The binder covered a surface of a bacterial PemK family transcriptional regulator that combined an exposed β-strand edge, a hydrophobic patch on a neighboring helix, and loops bearing charged and polar side chains.

Target sequence: MRLGEVWWANLPPPIGRRPVLLLSRDAAYQVRTSITVSVITRTIRHIPVEVPLGVEDGMPEKCVVNLDDIMTIPKSLLNERITTLPHAKMDLVAKAISFALDLER

Starting binder, an 89-residue miniprotein: SRRAFARALMALILKAILNPEGADGTGISAKDRAALLAWMEKNGAKVSRAASGKPIFRIKLRKLRRLAARASSEEFERLKAIIRRAEAQ

Computed backbone of the complex, before any changes:
């Protein structure tokens, strides 16, 4: 488990089984029981807090990660790794978080 | 101003979220972290529990930012004190 990986997670109802983007620093996965993630969805709204993901990123279909929607979850809820996002996508993720927090400009 | 305060609070909340079990260079004491998480739960963070009993937080950052900008005078002063202590670290 590393920052920037995408995993299937078994989230409690009503969310259910969803892909999530890992947002905790790499050191946390060795020592923490809970980690921070953002939920990935096929519902695309084309807003600055969304980062588009697709087959080119290793996702099974077109989707977005919504950086306004942050969760802390036990690592035990992670099931299966899907992909690791490229650095360019992680730069967009950082910008989306900054936008959600009103930290840019 | 209330807007600048809300931005500082959201940055601190992000630090606290990214280190969910405390301490890792956040500058937030355990007491202040508990107070911050309690405020978040009252004001928009959803809390549920995994089968293990561990808490699960779900947070909409823009909603929480808006609520922070509208905090009561008493909540505002408490949250400012937390921010000041964290910034002094």
């Amino acid at each position: 488990m590393r920052l920037g990986e995408v995993w299937w997670a078994n989230l409690p109802p009503p969310i259910g089984r969803r892909p999530v983007l890992l947002l905790s620093r790499d050191a946390a996965y060795q020592v923490r029981t809970s980690i921070t993630v953002s939920v990935i969805t096929r519902t695309i709204r084309h807003i600055p807090v969304e980062v588009p993901l697709g087959v080119e990123d290793g996702m099974p279909e077109k989707c977005v990660v919504n950086l306004d929607d942050i969760m802390t979850i036990p690592k035990s809820l992670l099931n299966e790794r899907i992909t690791t996002l490229p650095h360019a996508k992680m730069d967009l993720v950082a910008k989306a978080i900054s936008f959600a927090l009103d930290l840019e400009r | 101003s209330r807007r600048a305060f809300a931005r500082a609070l959201m940055a601190l909340i992000l630090k606290a979220i990214l280190n969910p079990e405390g301490a890792d260079g956040t500058g937030i004491s355990a007491k202040d972290r508990a107070a911050l998480l309690a405020w978040m739960e009252k004001n928009g963070a959803k809390v549920s529990r995994a089968a293990s009993g561990k808490p699960i937080f779900r947070i909409k950052l823009r909603k929480l930012r808006r609520l922070a900008a509208r905090a009561s005078s008493e909540e505002f002063e408490r949250l400012k004190a937390i921010i000041r202590r964290a910034e002094a670290q």

The binder's second strand paired with the target's strand at I70 and T72. Its first and third helices met the patch around target L101, while a loop lay across target R32, T33 and S34. Basic binder side chains faced the target's D68, D69 and D102. All structures and binding outcomes described here were computed, not measured. Every mutation was made in the binder, on the running best design.

## Variant 1: K54Y+R58W

On the binder's second strand, K54 rested against target P74, while R58 touched target I15 and M71 and formed a salt bridge with D69. The binder bearing K54Y+R58W was predicted to hold the target less well than the starting design. No reliable bound structure emerged. Tryptophan cannot replace the salt bridge, a plausible cost, but neither mutation was tested alone.

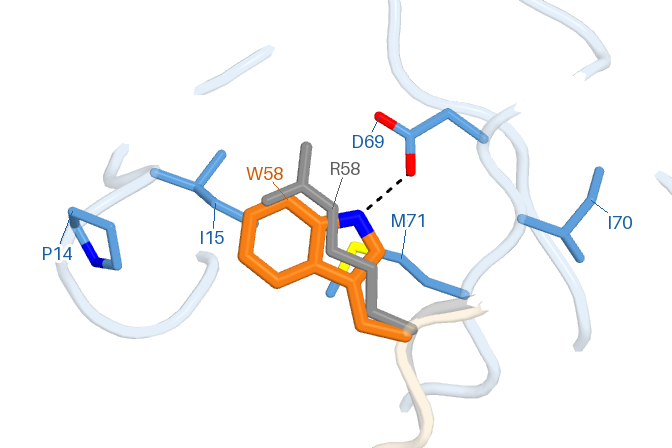
R58W is shown with the old side chain in gray, the new one in orange, and target P14, I15, D69, I70 and M71 in blue. Each close-up shows one of several predicted models, with close polar atoms joined by dashes; the text counts only contacts that most of the models share.

## Variant 2: I59E

Binder I59, on the same strand, shared a backbone hydrogen bond with target I70. With I59E applied, predicted binding was greatly reduced. The binder could not be placed with confidence, so the reason is conjecture: a carboxylate beside the nonpolar I70 would probably shed water without finding a compensating charge.

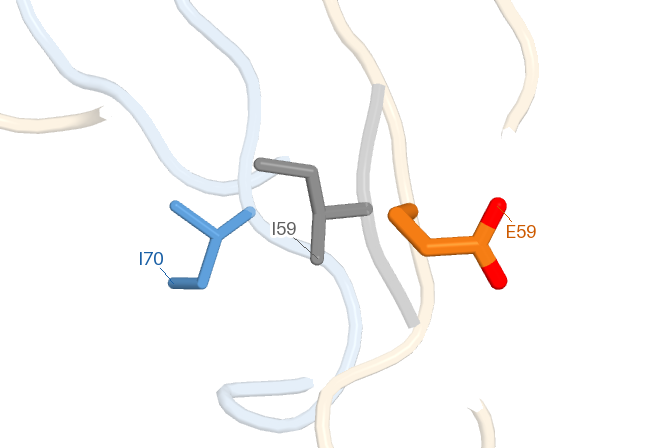
I59E is shown beside target I70.

## Variant 3: R7K+N19E

R7, in the binder's first helix, only grazed target L101, D102, L103 and R105, and binder loop residue N19 brushed target R25. R7K+N19E appeared neutral for predicted binding, and the starting design was retained. K7 lay against target D102 and hydrogen-bonded to the backbone of R105. E19 formed a salt bridge with target R25 and used its backbone to bond to R32. Binder D24, however, lost its salt bridge with target R32, so the polar gains and losses may have canceled.

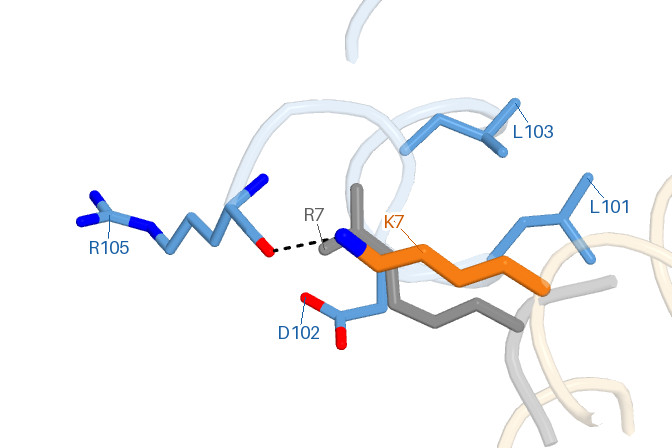
R7K is shown with target L101, D102, L103 and R105.

## Variant 4: L14F

L14, in the binder's first helix, sat against target I97 and L101. In the model, binding improved after L14F, and this variant became the running best. Phenylalanine kept both partners, and its larger ring probably filled the hydrophobic patch more completely. Elsewhere, binder R7 gained a salt bridge with target D102, and binder I17 and L61 gained packing against target I70 and D68, respectively.

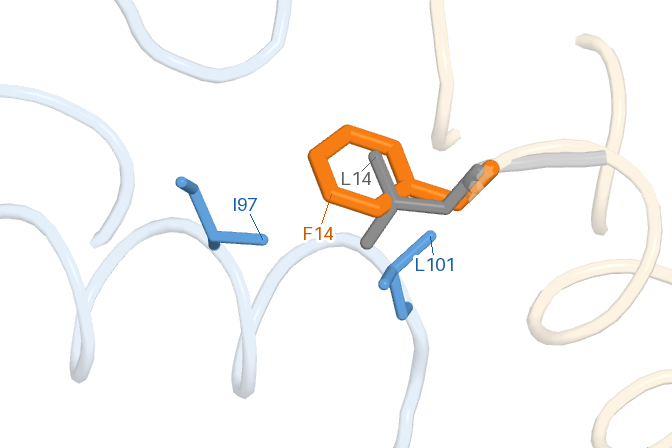
L14F is shown against target I97 and L101.

## Variant 5: R65M

R65, in the binder's third helix, hydrogen-bonded to the backbone of target F99 and A100 and leaned on D102. The binder bearing R65M was predicted to bind less well than the running best. Methionine still touched target D102, but its side chain cannot donate hydrogen bonds. This likely mattered because backbone carbonyls at the end of a helix lack their usual partners and suit a positively charged donor.

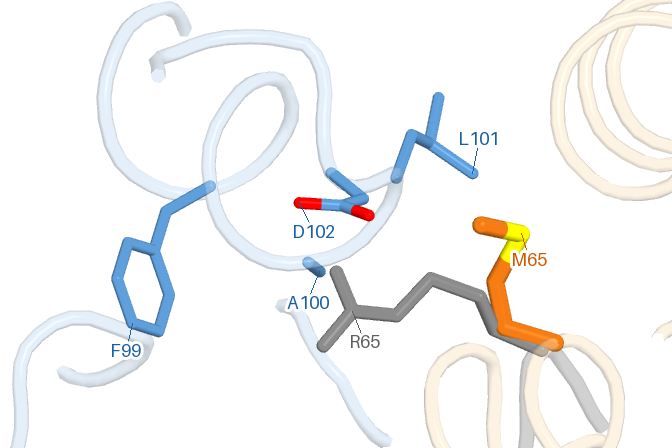
R65M is shown near target F99, A100, L101 and D102.

## Variant 6: K60R

K60, on the binder's second strand, lay against target D69 and formed a salt bridge with it. With K60R applied, computed binding was essentially maintained, and the mutation was not carried forward. Arginine reproduced both interactions, suggesting that either positive side chain could serve this aspartate.

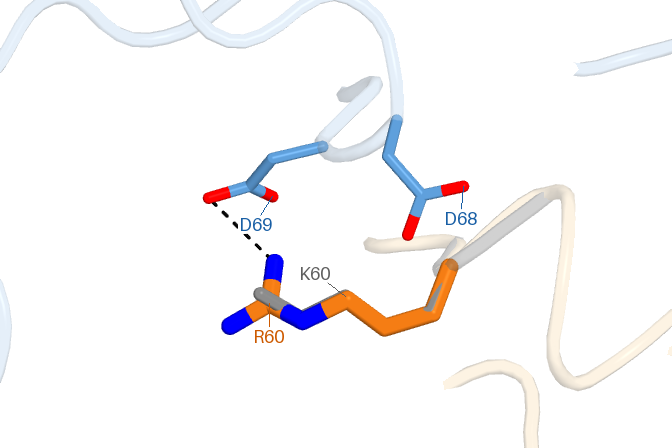
K60R is shown beside target D68 and D69.

## Variant 7: I59V

Binder I59 was still joined to target I70 through the backbones of the paired strands. I59V emerged as a predicted gain for binding and joined L14F in the running best. Valine preserved the hydrogen bond and also packed against target I70. Both side chains are β-branched and suit a strand, but valine is one carbon smaller and may have let the surfaces settle together more easily.

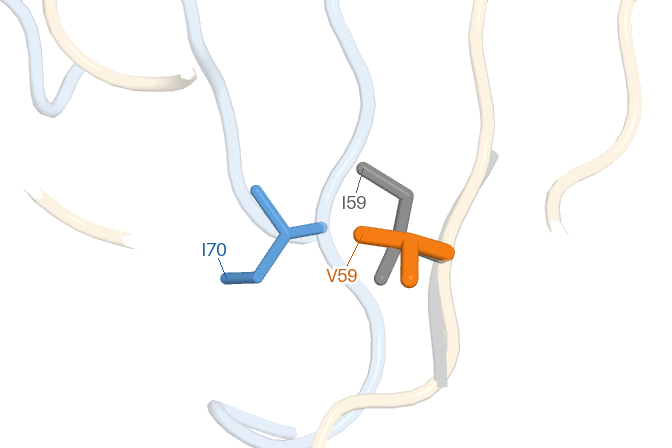
I59V is shown next to target I70.

## Variant 8: V59F

The binder's new V59 both touched target I70 and bonded to its backbone. Modeled binding after V59F fell far below that of the running best. Phenylalanine retained both interactions, but binder I17 lost its contact with target I70. That small change hardly explained so large a drop, though the ring may have crowded a space better suited to valine.

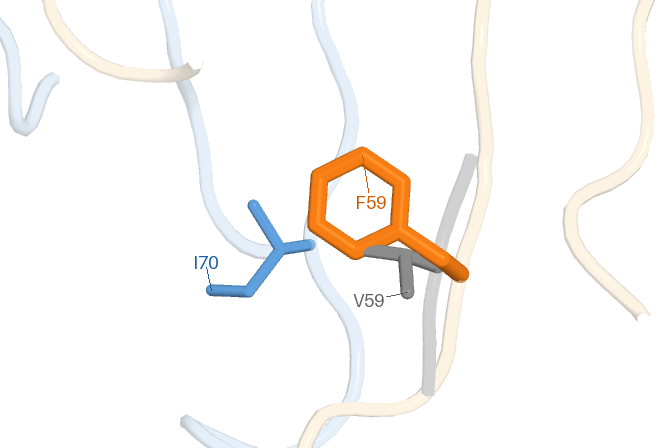
V59F is shown with target I70.

## Variant 9: R65L

Binder R65 reached from the third helix to target D102 and the backbone of F99 and A100. The binder bearing R65L was expected to hold the target more weakly than the running best. Leucine kept only the D102 contact. Binder R62 picked up a hydrogen bond to the backbone of target F99 but lost its contact with V49 and its salt bridge with D68. As with methionine, nonpolar bulk seemed a poor substitute for arginine's hydrogen bonds.

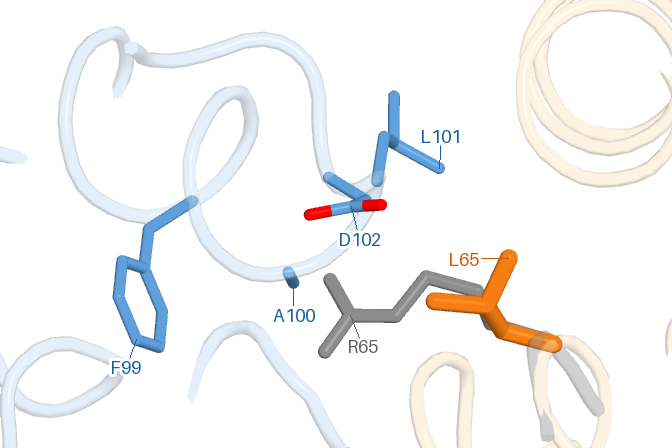
R65L is shown alongside target F99, A100, L101 and D102.

## Variant 10: A23Q

A23, in the binder's loop, had no persistent contact with the target. With A23Q applied, predicted binding stayed about the same, and alanine was retained. Glutamine lay against target R32 and hydrogen-bonded to it. The new bond may only have repaid the cost of ordering two flexible side chains and displacing their water.

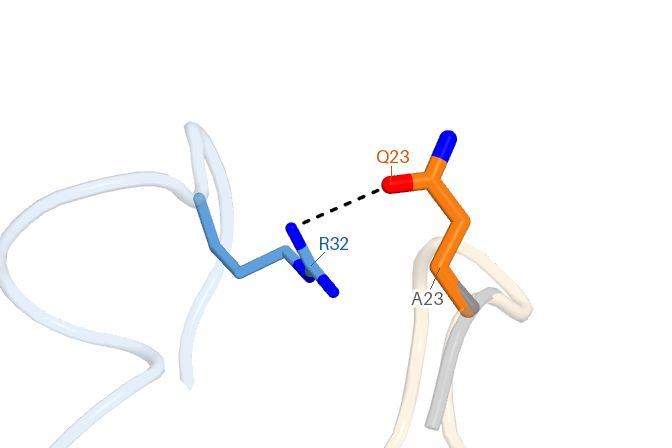
A23Q is shown beside target R32.

## Variant 11: M10I+P20Y

M10, in the binder's first helix, touched target L101, and binder loop residue P20 nestled against target S34 and T72. M10I+P20Y amounted to a large predicted loss for binding. I10 still reached target L101, but Y20 found no stable partner. Binder I17 lost its hydrogen bond to target T36 and its contact with I70, and binder L18 parted from target L23. Removing the rigid proline may have unsettled the loop and adjoining helix, although a β-branched isoleucine within that helix could also have contributed.

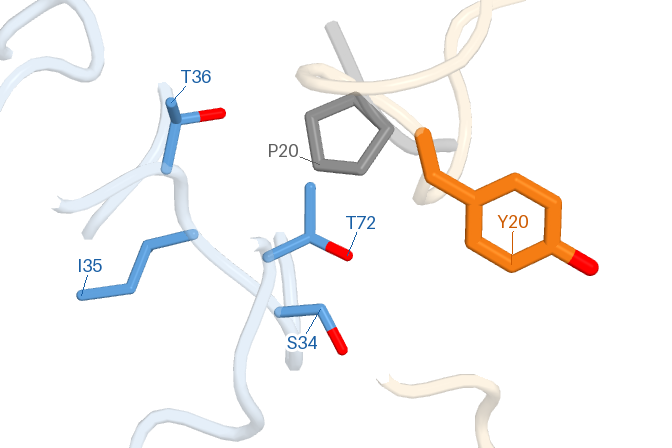
P20Y is shown with target S34, I35, T36 and T72.

## Variant 12: F14L

Binder F14 spanned I97 and L101 on the target's helix. According to the model, binding declined after F14L, so phenylalanine stayed. Leucine touched L101 alone, and binder D24 lost its salt bridge with target R32. The reversal agreed with variant 4 and supported the inference that this patch favored the larger side chain.

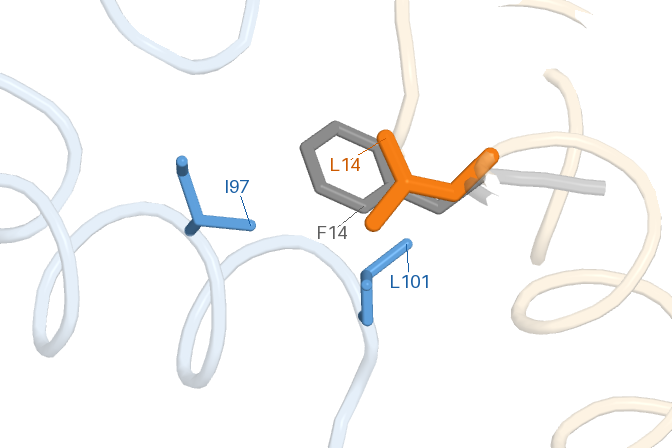
F14L is shown against target I97 and L101.

## Variant 13: I17L+F57V

I17, in the binder's first helix, touched target I70 and bonded through its backbone to T36, while binder strand residue F57 paired with the backbone of target T72. The binder bearing I17L+F57V was predicted to bind better than the running best, and both mutations were carried forward. The two backbone bonds survived. L17 now rested on target T72, and binder F14 took up contact with target I70, although the salt bridge from binder D24 to target R32 was lost. Repacking around the target's strand probably helped, but neither mutation could be credited separately.

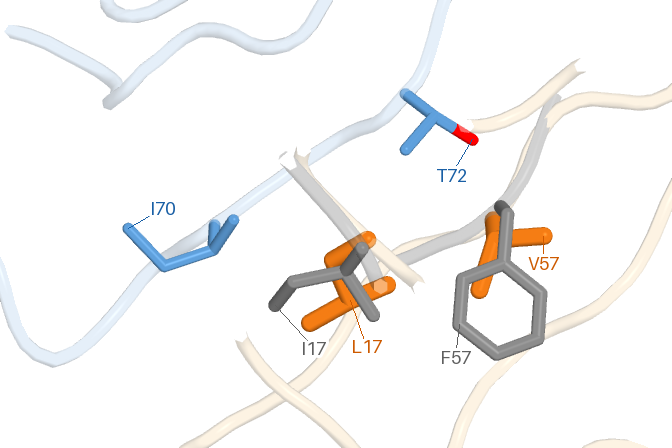
I17L+F57V is shown with target I70 and T72.

## Variant 14: R7K+E21Y

Binder R7 now held target D102 by packing, a salt bridge and a hydrogen bond to its backbone. In the binder's loop, E21 touched target R32 and hydrogen-bonded to the T33 side chain and the backbone of T33 and S34. With R7K+E21Y applied, computed binding was sharply reduced. K7 merely touched target D102, and binder R3 also lost its salt bridge there. Y21 lay against target R32 and S34 and bonded to S34, but did not reproduce the glutamate's network. Either site could have been responsible, since R7K had been tolerated only alongside N19E and before R7 firmly engaged the target.

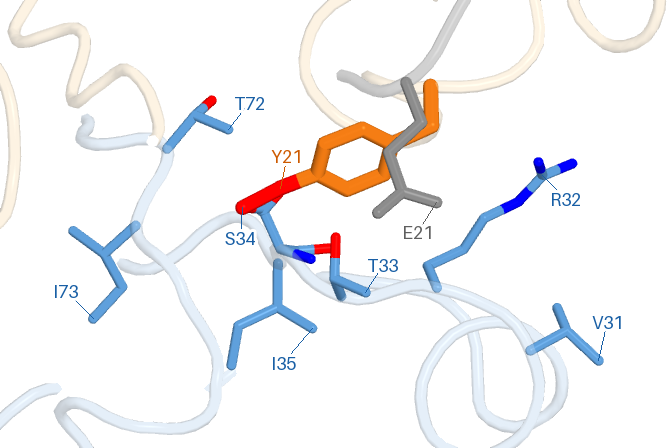
E21Y is shown among target V31, R32, T33, S34, I35, T72 and I73.

## Variant 15: L18E+E21Y

L18, at the end of the binder's first helix, rested on target L23 and T36, while binder E21 engaged target R32, T33 and S34. In the model, binding after L18E+E21Y dropped far below that of the running best. E18 only skimmed the surface, Y21 made no lasting contact, and binder F14 separated from target I70, I97 and L101. A charge at a nonpolar contact, together with the loss of the loop's hydrogen bonds, probably displaced the helix.

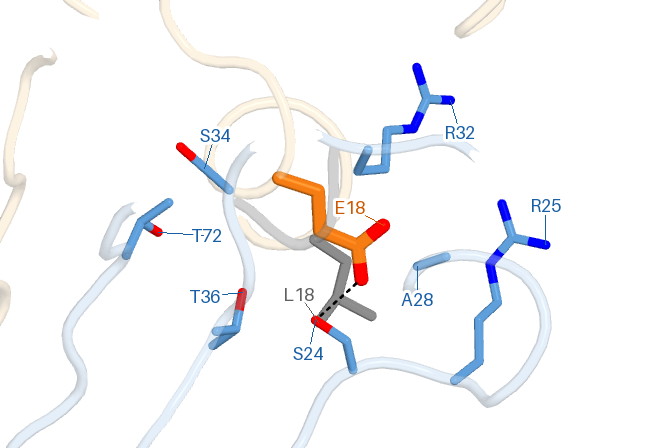
L18E is shown near target S24, R25, R32, S34 and T36, with the old binder superimposed on the new pose.

## Variant 16: L61M

L61, in the binder's third helix, shared a backbone hydrogen bond with target D68 and sat among D68, I70, A100 and L101. L61M registered as a predicted loss for binding and was not kept. Methionine preserved the interactions with target D68 and I70 but missed A100 and L101, and binder F14 lost contact with target I70. Leucine's branched tip seemed better shaped to bridge the target's strand and helix.

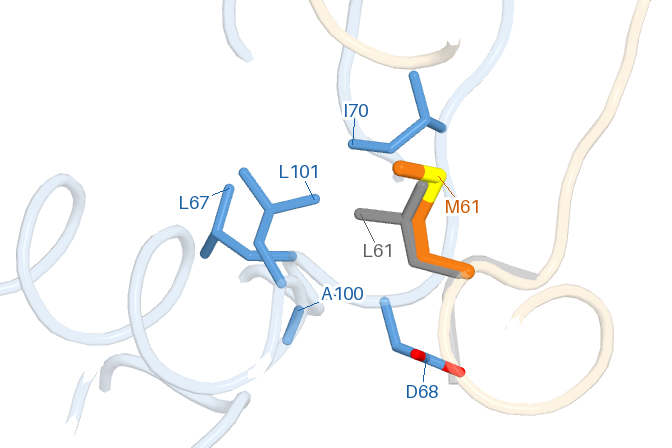
L61M is shown among target L67, D68, I70, A100 and L101.

## What the predictions favored

The best design overall carried L14F+I17L+F57V+I59V. It was predicted to bind far better than the starting design, and its interface was modeled with confidence.

Final sequence: SRRAFARALMALIFKALLNPEGADGTGISAKDRAALLAWMEKNGAKVSRAASGKPIVRVKLRKLRRLAARASSEEFERLKAIIRRAEAQ

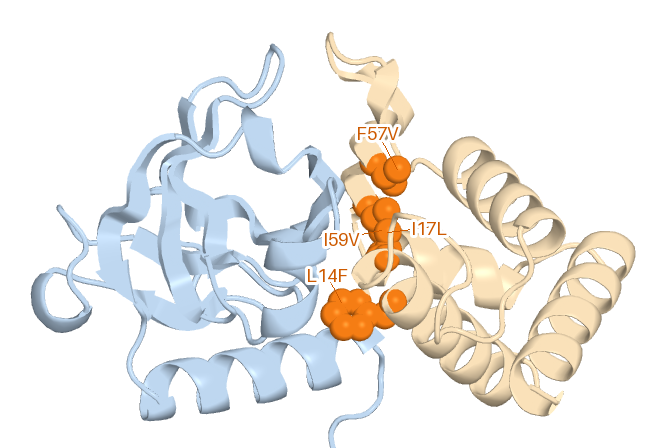
The whole final complex is shown with the target in pale blue, the binder in pale orange, and side chains that differ from the start as orange spheres.

The predictions favored a binder whose backbone at positions 57, 59 and 61 paired with target T72, I70 and D68, surrounded by closely fitted nonpolar side chains. The preferred size depended on the site: phenylalanine at binder position 14, a small valine at 59, and leucine at 61. Leucine at 17 and valine at 57 were favored as a pair.

Around this core, the predictions favored arginine at binder position 65 to bond to the end of the target's helix, and accepted lysine or arginine at 60 opposite target D69. Binder R3, R7, R58 and R62 supplied further salt bridges. Keeping binder L18, P20 and E21 against the target's stretch from R32 to T36 was also favored, though that evidence came only from double mutations.

The changes to avoid were glutamate or a bulky ring at binder position 59, nonpolar replacements at 65, methionine at 61, and the combinations that placed aromatics at 54 and 58, glutamate at 18, or tyrosine at 20 or 21. Variants that added polar contacts at 19 or 23 brought no clear predicted benefit.